# Nanobody design against a bacterial YCII-related domain-containing protein

The target, a YCII-related domain-containing protein: MPQYAVVAYDYTDAEALDRRLANREAHLAGVRALAQEGCFLSGGAILDDNGKMVGSSAHFQFADRQALEAWLEIEPYMTGRVWERVDIREVKLFDPST

The starting nanobody, numbered sequentially along its chain: QVQLVESGGGSVQPGESLRLSCQASGRISNLYSMAWYRQAPGKQRELVARITINGPQIYGDSAWGRFTISRDNTRNTVYLQMTSLNVEDTAVYYCNGRRPPPPWAPEEDNYWGRGTQVTVSS

All structures and effects on binding described here are a prediction model's estimates, and none has been measured.

## 1. Q57->D

For Q57->D, the model expects binding to fall sharply. In the starting design, the backbone of this CDR2 residue hydrogen-bonds to the backbone of target strand residues E84 and V86. With aspartate, the model cannot place the binder reliably. The new negative charge probably repels E84, and aspartate is also poorly suited to strand pairing. The starting sequence remains the working design.

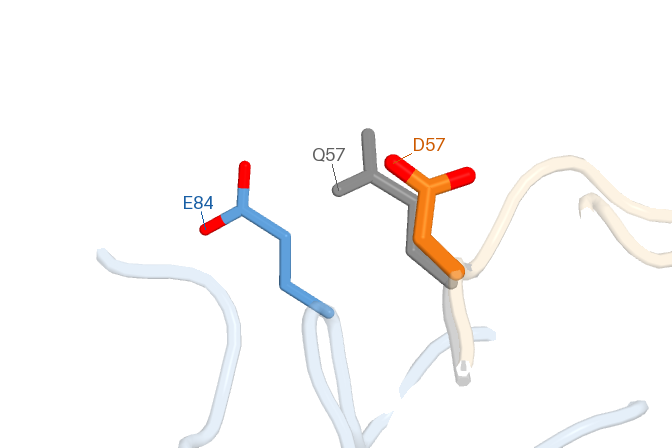
Q57->D beside target E84, with the old side chain in gray, the new one in orange and target residues in blue. Dashes in these pictures mark polar contacts in a single prediction; the text counts only contacts that most of the models share.

## 2. I58->W

For the I58->W variant, the predicted strength of binding persists at about the same level. I58, in CDR2, rests on a hydrophobic patch formed by target L72, M78 and I88. Tryptophan keeps these contacts and also reaches target E69, E73 and V86. Binder Q57 gains contact with target R85, while binder R50 loses its packing against E73. The patch seems to accept a larger side chain without rewarding it, and I58 stays.

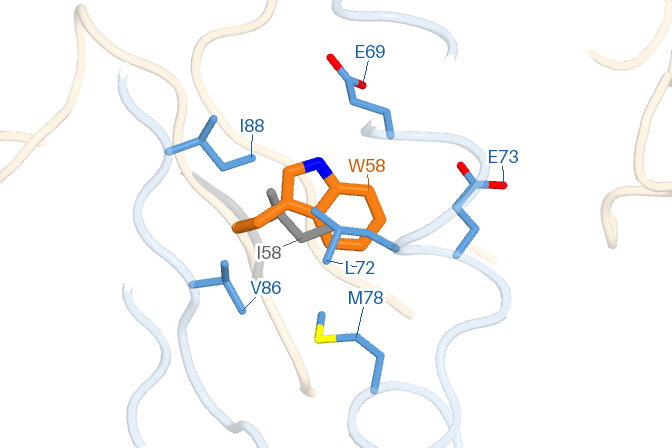
I58->W among target E69, L72, E73, M78, V86 and I88.

## 3. Y32->H

Bearing the Y32->H substitution, the binder is predicted to bind the target more strongly. Y32, in CDR1, lies against the target's helical residue E73 and hydrogen-bonds to its backbone. Histidine keeps the packing but lacks the hydrogen bond in this structure, so the contacts do not explain the gain. A smaller polar ring may simply sit better beside a glutamate. H32 enters the working design.

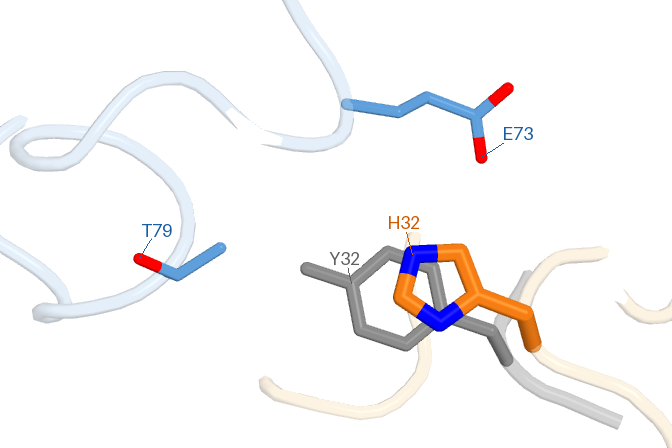
Y32->H near target E73 and T79.

## 4. T52->L and P102->L

For T52->L together with P102->L, the model expects binding to rise. In CDR2, T52 only grazes target M78, whereas leucine settles against it, a natural pairing of nonpolar side chains. In CDR3, P102 brushes target A70 and E73, and its replacement makes no lasting contact. Better burial of M78 is a plausible explanation, but neither edit is tested alone. Both are carried forward.

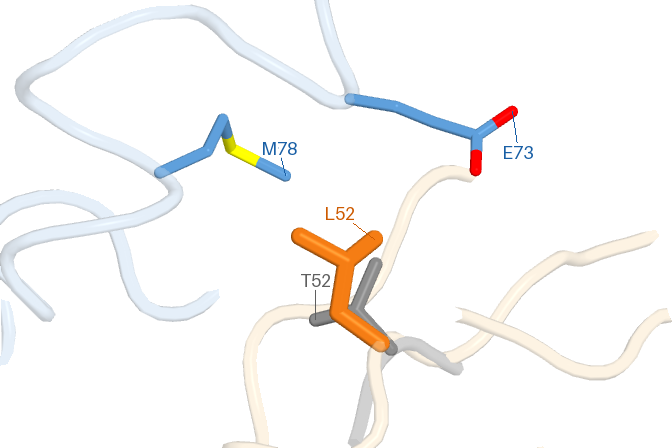
T52->L near target E73 and M78.

## 5. P56->L and P101->V

For the variant combining P56->L and P101->V, the predicted strength of binding shrinks greatly. P56, in CDR2, nestles against target M78 and R81, while P101, in CDR3, has no stable contact with the target. The variant yields no dependable arrangement of the complex. Either edit could loosen a loop by removing a rigid proline, and their effects cannot be separated. Neither is kept.

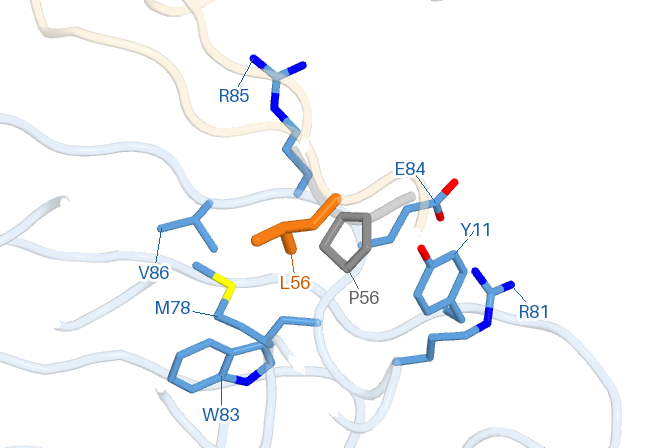
P56->L amid target Y11, M78, R81, W83, E84, R85 and V86.

## 6. G55->I

Bearing the G55->I substitution, the binder is predicted to bind the target far less strongly. G55, in CDR2, makes only glancing contact with target Y11, R81 and E84, yet isoleucine leaves the model unsure where the binder sits. There may be no room for a side chain, or the loop may need a backbone shape that glycine adopts most easily. G55 stays.

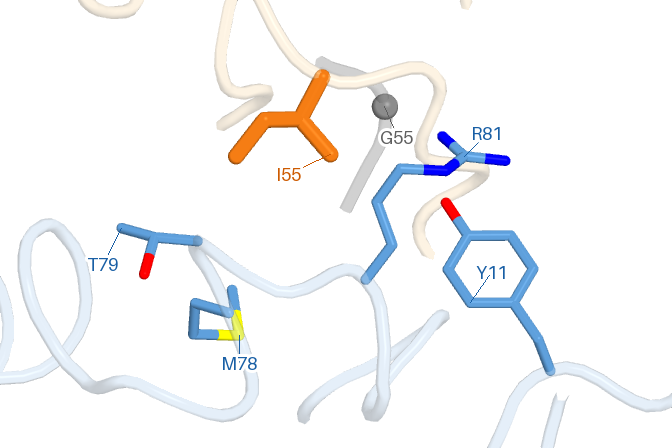
G55->I laid onto the earlier design's pose, with target Y11, M78, T79 and R81.

## 7. P56->W

For P56->W, the model expects binding to fall steeply. Proline's close fit against target M78 and R81 gives way to an uncertain placement of the binder. Because this edit stands alone, it shows that position 56 is itself sensitive. Tryptophan probably crowds the site while removing a constraint on the CDR2 backbone. The edit is discarded.

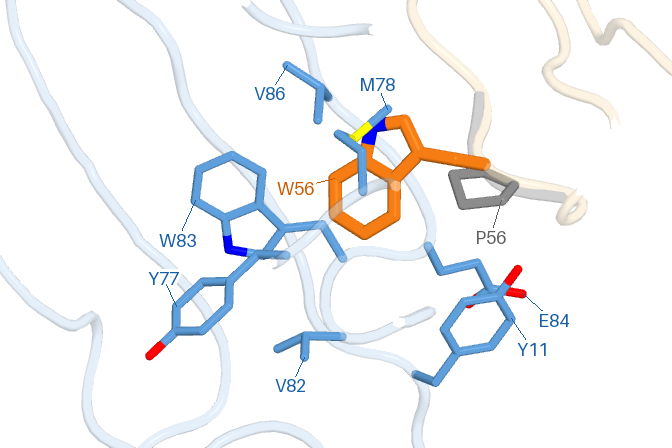
P56->W laid onto the earlier design's pose, with target Y11, Y77, M78, V82, W83, E84 and V86.

## 8. Q57->R

For the Q57->R variant, the predicted strength of binding grows. Arginine preserves the backbone hydrogen bonds to target E84 and V86 and adds a salt bridge to E84. In CDR3, R98 and P100 also gain packing against target E73. Taken with the aspartate result, this suggests that position 57 responds to charge, with a positive side chain complementing E84. R57 joins the working design.

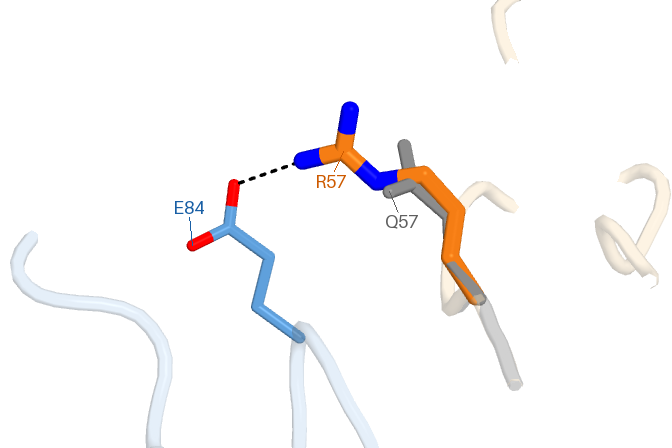
Q57->R beside target E84.

## 9. R50->Y

Bearing the R50->Y substitution, the binder is expected to bind the target much less strongly. R50, in CDR2, lies along target E73 and forms a salt bridge with it. With tyrosine, the model settles on no reliable binding mode. A neutral ring cannot replace the ion pair, which is the likely cause, although its shape may contribute. R50 is retained.

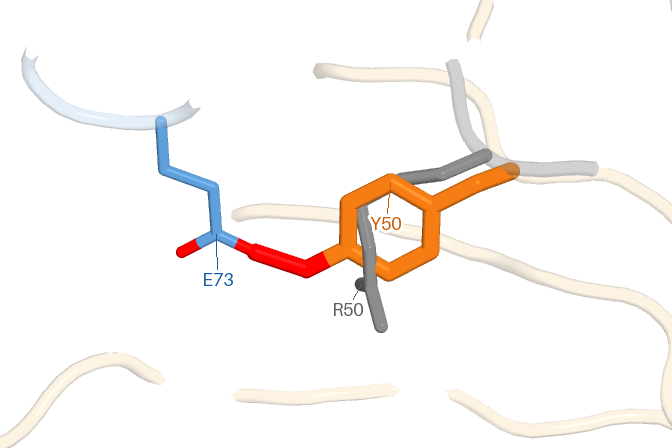
R50->Y beside target E73.

## 10. R57->Y and R98->Q

For R57->Y together with R98->Q, the model expects binding to fall drastically. Binder R57 forms a salt bridge with target E84, and binder R98, in CDR3, forms one with target E73. Both replacements are neutral, and the complex becomes too uncertain to interpret. Lost charge pairing is a reasonable explanation, though each edit's share is unknown. Both arginines stay.

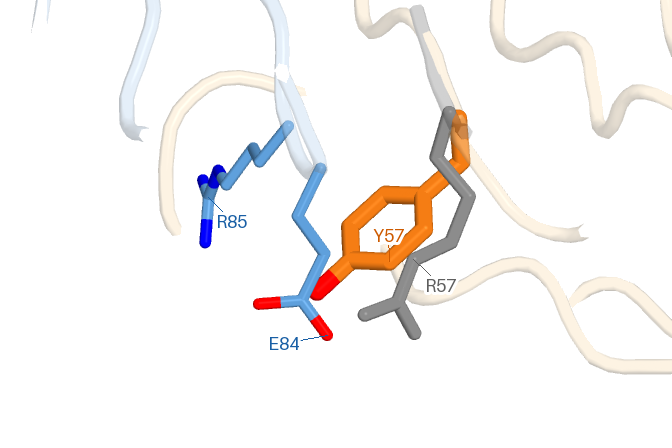
R57->Y near target E84 and R85.

## 11. P56->D

For the P56->D variant, the predicted strength of binding shrinks severely. Aspartate might in principle pair with target R81, but no credible pose emerges. It is also a poor partner for the nonpolar target M78 that proline touches. Since small, charged aspartate fares as badly as bulky tryptophan, proline's particular shape and rigidity probably matter. The working design is unchanged.

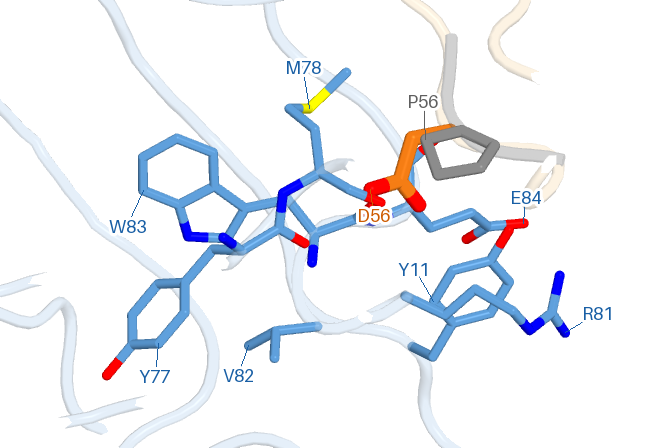
P56->D laid onto the earlier design's pose, with target Y11, Y77, M78, R81, V82, W83 and E84.

## 12. G55->W

Bearing the G55->W substitution, the binder is predicted to bind the target far more weakly. As with isoleucine, replacing the glycine that skims target Y11, R81 and E84 leaves the binder without a well-defined position. Both replacements are bulky, so crowding and backbone strain remain equally possible explanations. Glycine is kept.

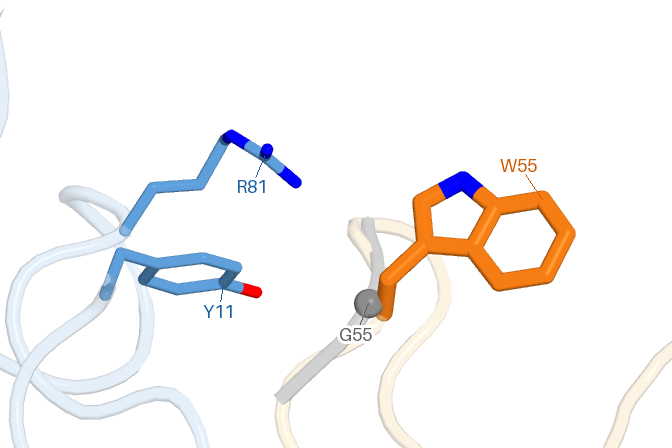
G55->W near target Y11 and R81.

## 13. P100->V

For P100->V, the model expects binding to fall. P100, in CDR3, leans on the target helix at E73 and I74, whereas valine makes no steady contact. Binder P103 now meets target A70 and I74, suggesting that the loop shifts without making up the loss. Proline may supply both a packing surface and the stiffness that holds it in place. The edit is dropped.

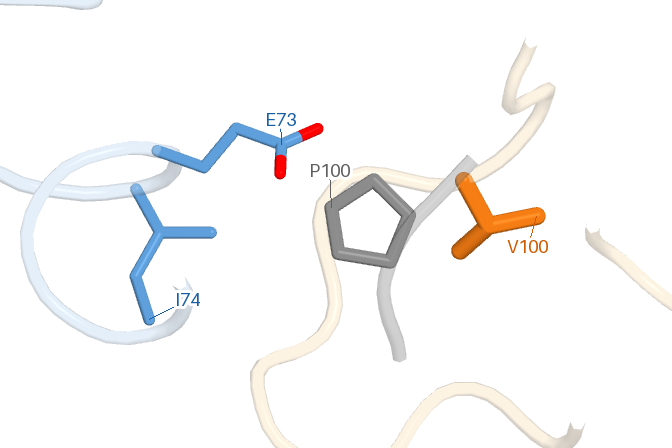
P100->V beside target E73 and I74.

## 14. R98->F

For the R98->F variant, the predicted strength of binding shrinks. Phenylalanine still lies against target E73 but cannot form arginine's salt bridge. Elsewhere, binder R50 gains a salt bridge to target E69, and binder N54 a hydrogen bond to the backbone of target M78. These evidently fail to compensate, which suggests that charge matters at position 98 beyond packing alone. R98 remains.

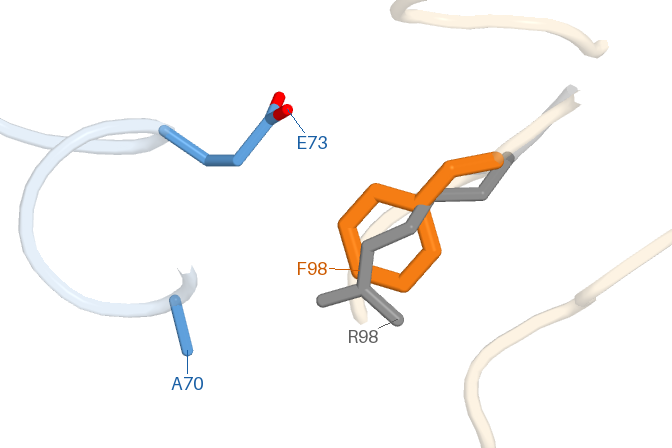
R98->F near target A70 and E73.

## 15. N54->L

Bearing the N54->L substitution, the binder is expected to bind the target much more weakly. N54, in CDR2, hydrogen-bonds to the backbone of target T79, rests against target R81 and bonds to it through its own backbone. Leucine keeps the R81 contacts but cannot make the T79 bond.

Binder H32 loses the hydrogen bond it has by now formed to the target E73 backbone, and binder S33 and R98 lose a hydrogen bond and packing, respectively, at E73. New contacts from binder L52 to E73 and binder W64 to target D87 do not offset this. Asparagine's amide may help align the wider interface, and it is retained.

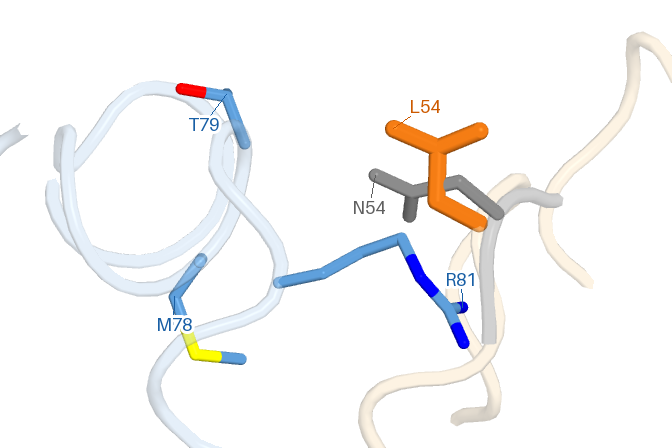
N54->L beside target M78, T79 and R81.

## 16. N54->A

For N54->A, the model expects binding to fall sharply. Alanine keeps only the backbone hydrogen bond to target R81. Binder L52 and P56 gain contact with target E73 and W83, respectively, while binder R98 and P100 lose their packing against E73. Leucine and alanine differ in size but both lack the bond to target T79, making that bond the likeliest reason asparagine is preferred. N54 stays.

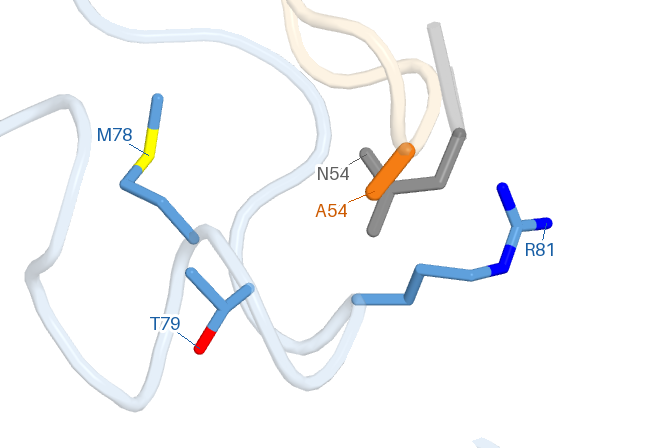
N54->A beside target M78, T79 and R81.

## 17. R57->Q and R98->I

For the variant combining R57->Q and R98->I, the predicted strength of binding shrinks greatly. Glutamine keeps the backbone pairing with target E84 and V86 but gives up the E84 salt bridge. Isoleucine loses the bridge to target E73 and scarcely reaches that residue.

Around E73, binder H32 shifts its hydrogen bond from backbone to side chain, L52 gains contact and P100 loses it. Binder N54 also bonds to the backbone of target M78. Earlier single edits favor arginine at both positions, so both losses probably contribute. Neither edit is adopted.

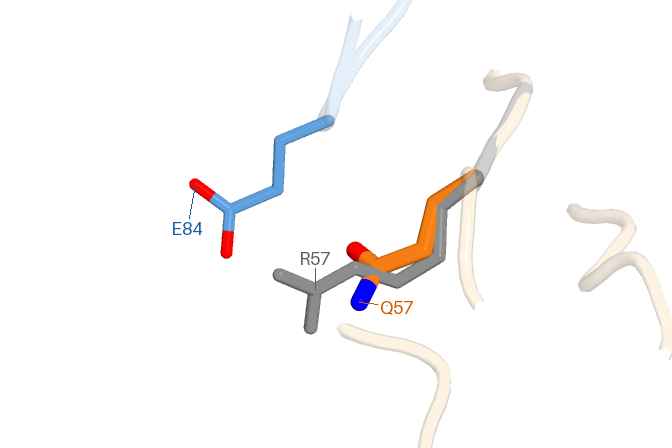
R57->Q beside target E84.

## 18. R50->Q

Bearing the R50->Q substitution, the binder is predicted to bind the target far less strongly. Arginine's packing and salt bridge at target E73 dwindle to a marginal contact. Glutamine is polar and flexible, but shorter and uncharged. Together with the tyrosine result, this points to a need for a long, positive side chain. R50 is kept.

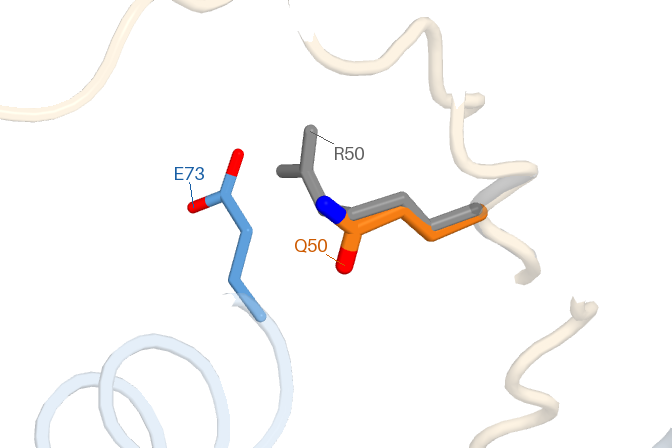
R50->Q beside target E73.

## What the predictions favor

The best design overall carries Y32->H, T52->L, Q57->R and P102->L. It has a confidently modelled interface and is predicted to bind far more strongly than the starting nanobody.

Its sequence is: QVQLVESGGGSVQPGESLRLSCQASGRISNLHSMAWYRQAPGKQRELVARILINGPRIYGDSAWGRFTISRDNTRNTVYLQMTSLNVEDTAVYYCNGRRPPLPWAPEEDNYWGRGTQVTVSS

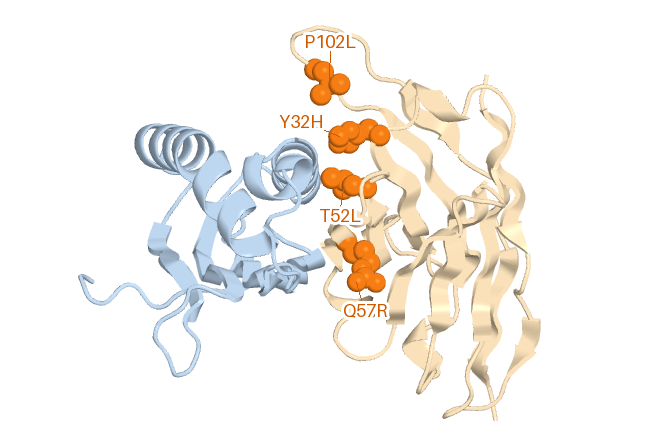
The final complex, with the target in pale blue, the binder in pale orange and side chains that differ from the start as orange spheres.

The predictions favor positive charge opposite the target's glutamates. Binder R50 and R98 form salt bridges with target E73, which binder H32, S33 and P100 also contact, and binder R57 complements target E84.

Binder residues 57, 59 and 61 pair through their backbones with the target strand from E84 to I88. Binder Y59 also rests on target R85, D61 forms a salt bridge with target R65, and W64 covers target D87 to R89, although these side chains are not varied. The target's L72, M78 and I88 patch suits nonpolar partners, with isoleucine sufficient at binder position 58 and leucine at 52 adding contact with M78.

The CDR2 segment N54, G55 and P56 appears especially intolerant of change, favoring an amide that bonds to target T79, then glycine, then proline. The changes to avoid, on these predictions, are replacing N54 or P56, adding bulk at 55, placing an acid at 57, neutralizing any of the three arginines, and removing P100 from its place against the target helix.